The target is a Rap1a immunity protein domain-containing protein from Azonexaceae, possibly a single domain of it, and the binder is a 70-residue minibinder.

Target sequence: MKHLACLIALLLASSAHAYSGKELREDCQAAEAFFAQKKHTDPYDSVKSARCISYIAGFADGYAVGDYLSDKVGVKLNAFCLPAEGDMSFRLVRAVQAQLDRQPPNSSANTAATVAAALSNAFPCTETLERKK

Starting binder sequence: SPLEEVLEGMSPEQRENFEILLRIAARRMSPREAYLAFKFFFMNNGLLPKNFEDIASEIFELIAEIRRRQ

Structure prediction before any mutation:
């Protein structure tokens, strides 16, 4: 009984809700409205916009570390290549919005997979763009 | 201070919304999330200062003080 109760408590404690594709869509709609200078006075819109951009930036940072480490063992991922520019926030949000528009509204796609597809479509690597003749 | 100058330029409604954002940031925001939320808030309200980094540093000190008092 004690061991079963402890196991149940551990399972319940681990049921934290992951950032969903629905949440990403709603937050990035707020970010898009911000870039279009709509609905700009509510602090909760600033929170949603920041959450959208922070998720995408965190994904890109994690990928960059993974790509760097893979390259050290001779594996080139080349899933996407971000320009070494200053503020990429607008372009990242536009990429994700375009990907979400290509997906069914009720898609159960993983949120990270959605971002990966968005960045791959919007920021292909130079090697994939070069034409060999 | 750079933050005080921005606060003096706020309407009462803008100041109230800034205080709401401070409370949200103190409870649950990561540093990156808080930085962006305040940057967007100031841009949305036409208040983004030339040197936002100085403002951000002051805001992070306010967040830290609020967290110490809770």
């Amino acid at each position: 009984m004690k061991h079963l109760a402890c196991l149940i408590a551990l399972l319940l404690a681990s049921s934290a809700h992951a950032y969903s594709g629905k949440e990403l869509r709603e937050d990035c709609q707020a970010a898009e409205a911000f870039f279009a200078q709509k609905k700009h006075t509510d602090p909760y819109d600033s929170v949603k916009s920041a959450r959208c951009i922070s998720y995408i930036a965190g994904f890109a940072d994690g990928y960059a570390v993974g790509d760097y480490l893979s390259d050290k063992v001779g594996v080139k991922l080349n899933a996407f290549c971000l320009p070494a520019e200053g503020d990429m926030s607008f372009r990242l949000v536009r990429a994700v919005q375009a990907q979400l528009d290509r997906q069914p509204p009720n898609s159960s796609a993983n949120t990270a997979a959605t971002v990966a597809a968005a960045l791959s479509n919007a920021f292909p690597c130079t090697e994939t763009l070069e034409r060999k003749k | 201070s750079p933050l005080e100058e921005v606060l003096e330029g706020m309407s009462p409604e803008q100041r109230e919304n800034f205080e709401i954002l401070l409370r949200i940031a103190a409870r649950r925001m990561s540093p990156r999330e808080a930085y962006l939320a305040f940057k967007f808030f100031f841009m949305n309200n036409g208040l983004l200062p030339k040197n936002f980094e100085d403002i951000a540093s002051e805001i992070f000190e306010l967040i830290a003080e609020i967290r110490r008092r809770q």

The target site is mostly helical, spanning F34 to D61 and including a loop at K39, H40 and T41. Every structure and binding verdict here comes from computation, not measurement. Each variant is made from, and compared with, the incumbent, the best binder so far.

How would you classify the predicted effect of M43V on affinity: enhancing, neutral or detrimental? M43 lies in helix 3 of the starting binder, which has no reliable pose from which to read contacts.

Prediction: Strongly enhancing, and this variant becomes the incumbent. V43 rests against target F34. A compact, branched side chain may fit beside that ring better than flexible methionine.

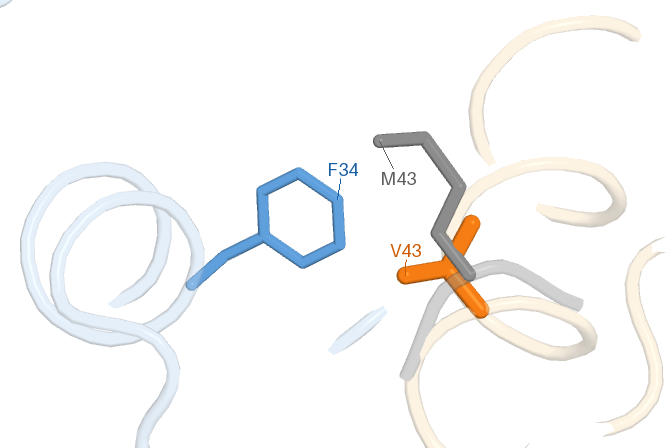
M43V beside target F34, with the old side chain gray, the new one orange and the target's residues blue. In every panel, a dashed line is a polar contact in that particular model; the text follows the consensus of the predictions, so the two can differ.

Is I24W/E33Q predicted to bind more strongly? Binder I24, in helix 2, touches target Y44 and V47, while E33, in helix 3, meets target A50 and R51.

Prediction: No, it appears to bind far more weakly. No convincing complex emerges. Tryptophan may crowd its neighbours, or losing the negative charge near target R51 may matter; this pair cannot separate the two.

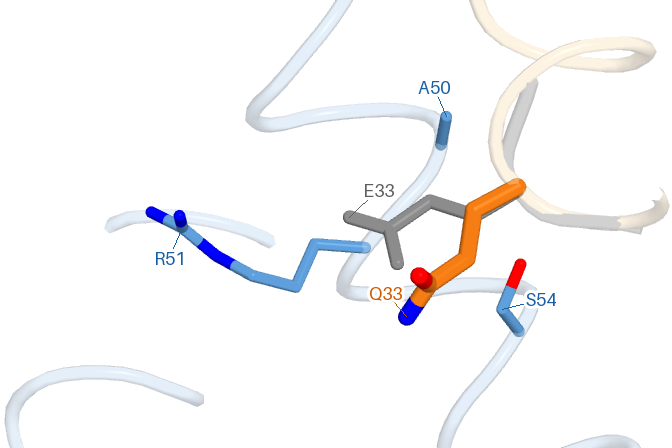
E33Q overlaid on the incumbent's pose, with target A50, R51 and S54.

What verdict would you give F40N/F41L? In binder helix 3, F40 nestles among target F34, S46, S49, A50 and I53. Its neighbour F41 touches target P43 and makes a backbone hydrogen bond to target S46.

Prediction: Unfavourable; expected binding falls sharply. The binder's placement becomes uncertain. Polar asparagine probably suits this largely nonpolar patch poorly, though F41L may share the blame.

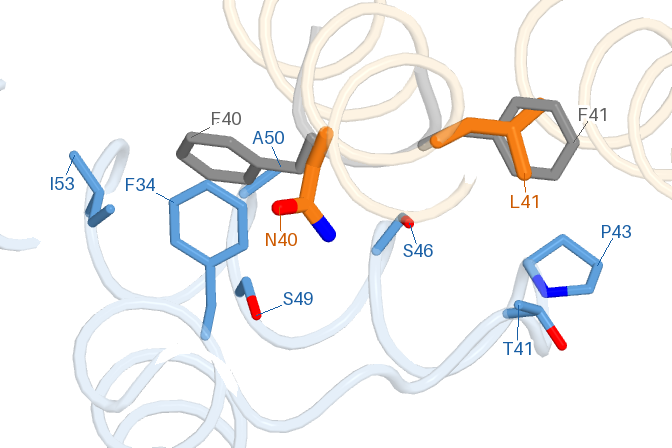
F40N/F41L overlaid on the incumbent's pose, with target residues including F34, P43, S46 and I53.

Is modelled binding better after M29L/K50E, or not? Both are binder loop positions: M29 touches target V47, and K50 has no lasting contact.

Prediction: Better, yes, by a wide margin, and both mutations join the incumbent. L29 still meets target V47, E50 has no steady partner, and binder E33 eases away from target A50. These contacts do not explain the gain, and neither mutation can be credited alone.

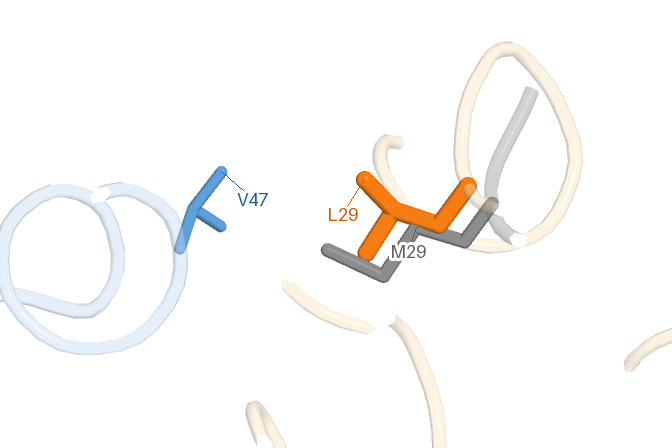
M29L beside target V47.

Is the computed effect of I20L enhancing, neutral or detrimental? I20, in binder helix 2, lies against target P43 and Y44.

Prediction: Neutral, so the incumbent keeps I20. Leucine reaches the same partners, suggesting that either hydrophobic shape can cover these rings.

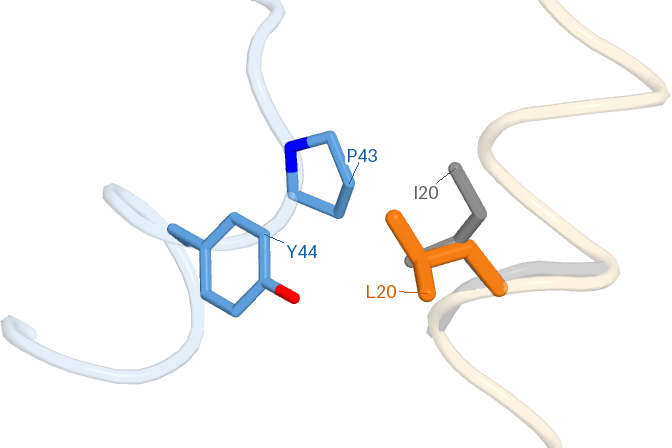
I20L with target P43 and Y44.

Is F41M expected to bind more strongly? Binder F41 contacts target P43 and has its backbone hydrogen bond to target S46.

Prediction: No, it appears much weaker, with no dependable pose. Aromatic rings often stack well on proline, and neither methionine nor the earlier leucine offers such a flat face, which may explain the loss.

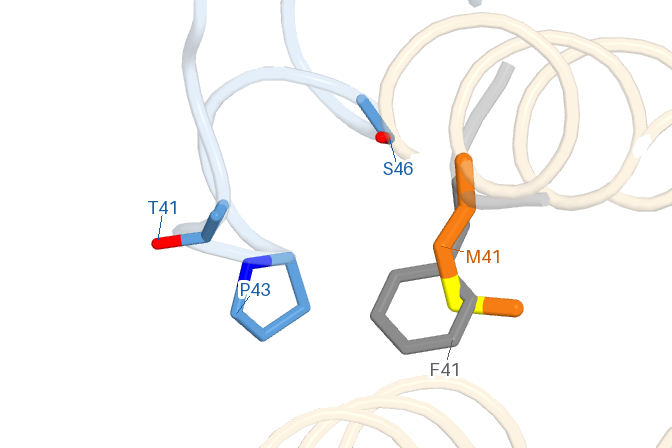
F41M with target T41, P43 and S46.

What is the verdict on F40L? The binder's phenylalanine spans target F34, S46, S49, A50 and I53.

Prediction: Unfavourable; modelled binding drops steeply. L40 keeps target F34 and S49 but gives up S46, A50 and I53, while binder L36 gains target S54. Hydrophobicity alone seems insufficient here.

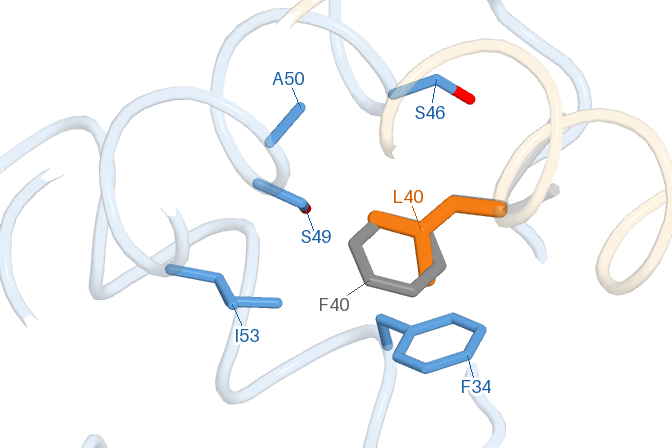
F40L among target F34, S46, S49, A50 and I53.

Does F40K improve predicted binding, or not? It replaces the same ring, which reaches from target F34 to I53.

Prediction: It does not; it is far worse. The binder finds no settled position, plausibly because burying a charge in this patch is costly.

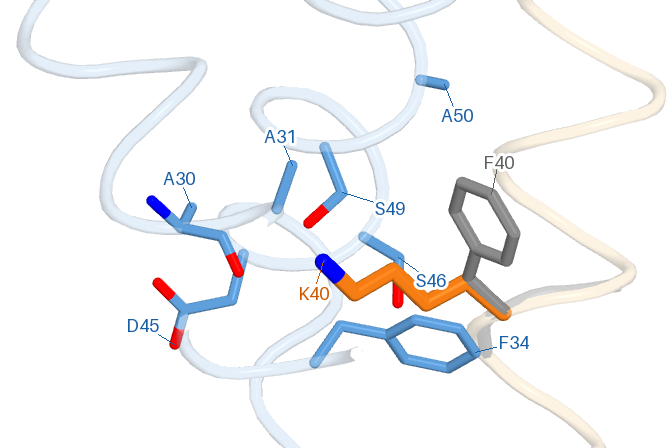
F40K overlaid on the incumbent's pose, with target residues including F34, S46, S49 and A50.

How would you classify N17D for predicted affinity? N17, in binder helix 2, leans on target P43.

Prediction: Strongly detrimental, leaving no trustworthy pose. Aspartate is close to asparagine in shape, so its charge, perhaps repelled by nearby target D42, or the lost hydrogen-bond donor is a likelier cause.

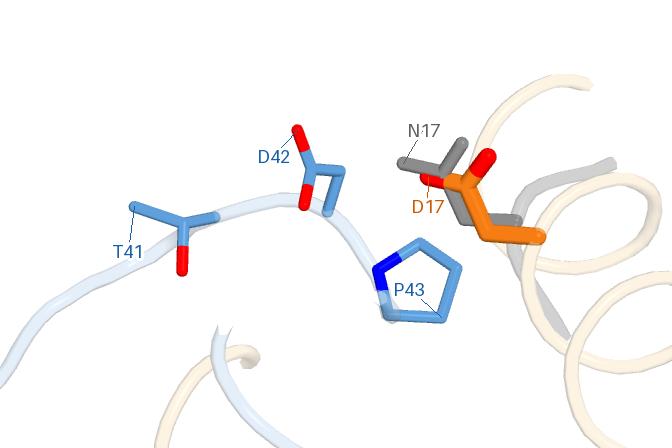
N17D with target T41, D42 and P43.

Is E33K predicted to bind more tightly? Binder E33 now only grazes target A50, R51 and S54.

Prediction: No, it appears to bind far more weakly. The complex becomes poorly defined. Putting a positive charge near target R51 probably turns attraction into repulsion.

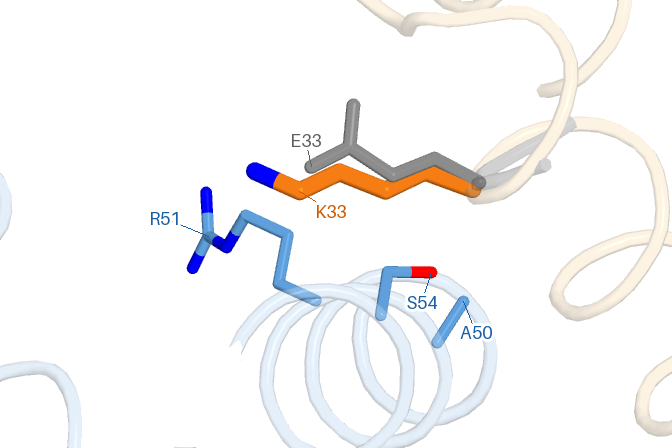
E33K overlaid on the incumbent's pose, with target A50, R51 and S54.

What verdict does V43K/N44S earn? Both helix 3 residues touch target F34, and binder N44 also contacts target H40 and hydrogen-bonds to its backbone.

Prediction: Unfavourable; computed binding goes down greatly. S44 preserves the asparagine's contacts, hydrogen bond included, whereas K43 has no stable partner. Losing valine's hydrophobic contact is the likelier cause, although the mutations are not tested apart.

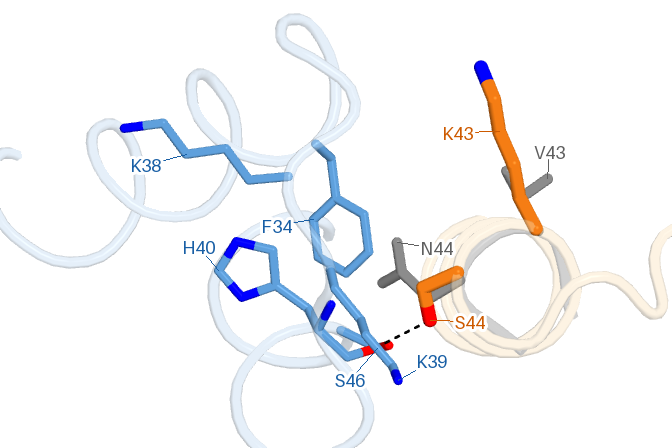
V43K/N44S with target residues including F34, K39 and H40.

Is predicted binding better after E33Q alone? The binder's glutamate lightly brushes target A50, R51 and S54.

Prediction: No, it is much worse. Q33 makes the same faint contacts, but binder R32 loses its packing against target A57. Together with E33K, this suggests that the negative charge matters near target R51. It also means the earlier paired loss cannot be pinned on I24W.

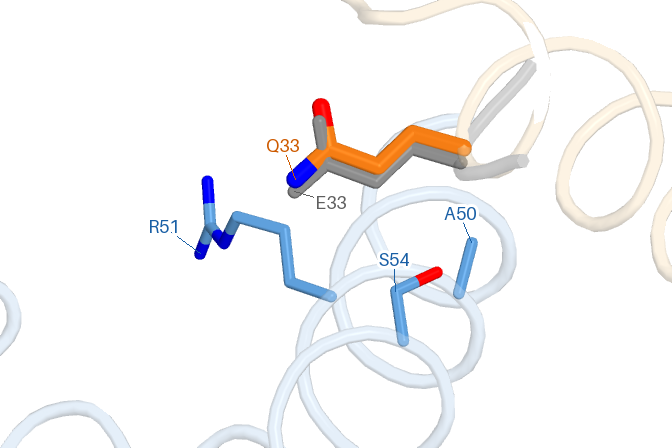
E33Q with target A50, R51 and S54.

Is N45S enhancing, neutral or detrimental to modelled affinity? N45, in binder helix 3, sits against target T41.

Prediction: Detrimental, and heavily so. S45 hardly reaches target T41, binder F41 loses target P43, and binder N44 loses both packing and hydrogen bonding with target H40. Binder N17 gains a hydrogen bond to the backbone of target T41. The shorter side chain may let the binder shift along this loop.

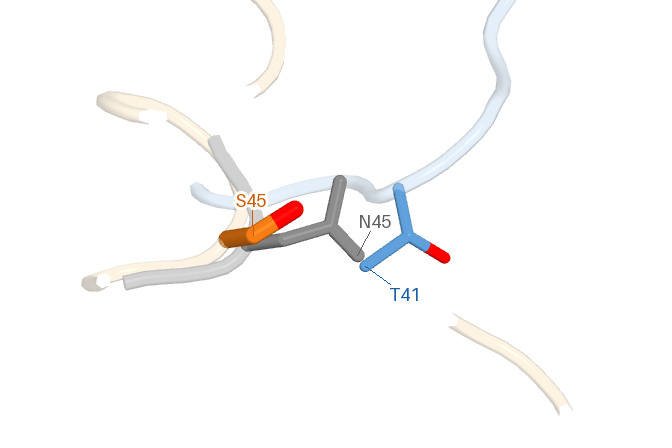
N45S beside target T41.

Is F40W predicted to bind more strongly? Binder F40 occupies the patch formed by target F34, S46, S49, A50 and I53.

Prediction: No, it appears far weaker and cannot be placed with confidence. The larger ring system is probably too bulky for the space.

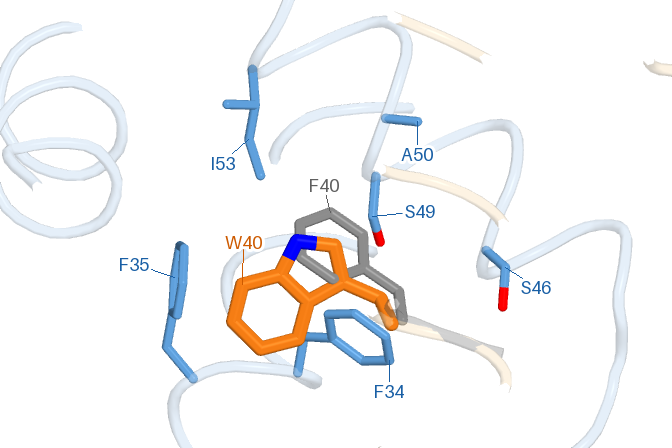
F40W with target residues including F34, F35, S46 and I53.

What verdict would you give F40I? The outgoing ring again touches target F34, S46, S49, A50 and I53.

Prediction: Favourable; expected binding goes up, and this variant becomes the incumbent. I40 holds target F34, S46 and S49. Binder N44 trades target F34 for K39, and binder L21 loosens from target P43. Isoleucine gives up target A50 and I53 just as leucine does, but keeps S46, so branching nearer the backbone may provide the better fit.

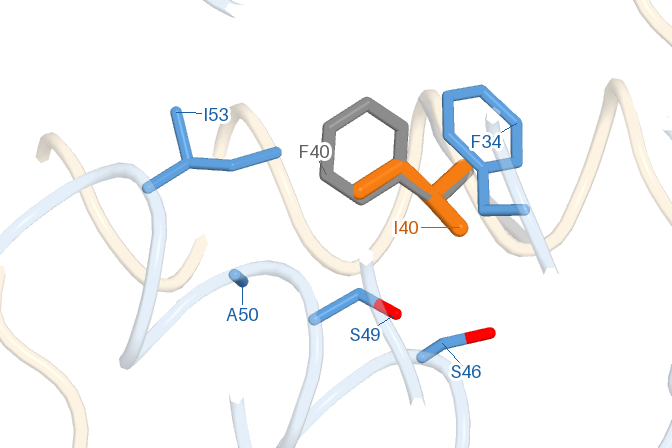
F40I among target F34, S46, S49, A50 and I53.

Is computed binding better after L21A/A37L, or not? Binder L21, in helix 2, skims target P43 and V47, while A37, in helix 3, just reaches target S46, V47 and A50.

Prediction: Not better; it is worse. L37 presses against target S46 and V47, and A21 only brushes target P43. Binder L36 gains target S54, binder I40 gains target A50, and binder N44 hydrogen-bonds to target S46. However, binder L29 loses target V47, and binder F41 loses its backbone bond to target S46. Added bulk at 37 may displace more useful contacts, though trimming L21 could also contribute.

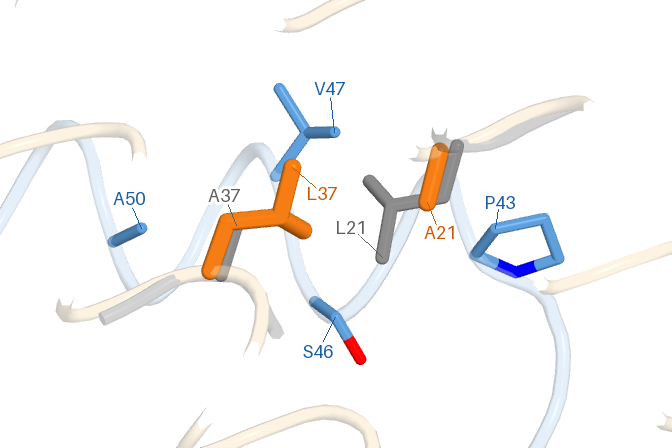
L21A/A37L with target P43, S46, V47 and A50.

The best design overall carries M29L/F40I/V43-from-methionine (M43V) and K50E. It has a confidently modelled interface and is predicted to bind far better than the start.

Final binder sequence: SPLEEVLEGMSPEQRENFEILLRIAARRLSPREAYLAFKIFFVNNGLLPENFEDIASEIFELIAEIRRRQ

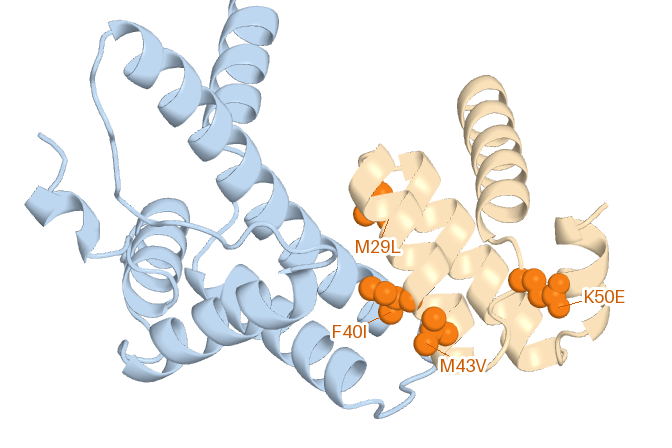
The whole final complex, with the target pale blue, the binder pale orange and side chains that differ from the start as orange spheres.

What does this target want from a binder? The predictions favor a closely fitted hydrophobic face on helix 3: valine at 43 against target F34, isoleucine at 40 against target F34, S46 and S49, and phenylalanine at 41 against target P43. Binder L36 extends this face to target A50 and I53. Alongside it, binder I20, I24 and L29 cover target P43, Y44 and V47, with leucine about equally acceptable at 20.

Around that core, they favor particular polar residues: neutral asparagine at 17, glutamate at 33 near target R51, and asparagine at 45 against target T41. Binder N44 hydrogen-bonds to the backbone of target H40, and binder R32 forms a salt bridge with target D61, although no variant isolates either.

The predictions argue against leucine, lysine or tryptophan at 40, removing the ring at 41, a negative charge at 17, losing the negative charge at 33, and shortening 45. Less certainly, because the evidence comes from paired mutations, they also discourage asparagine at 40, lysine at 43 and extra bulk at 37.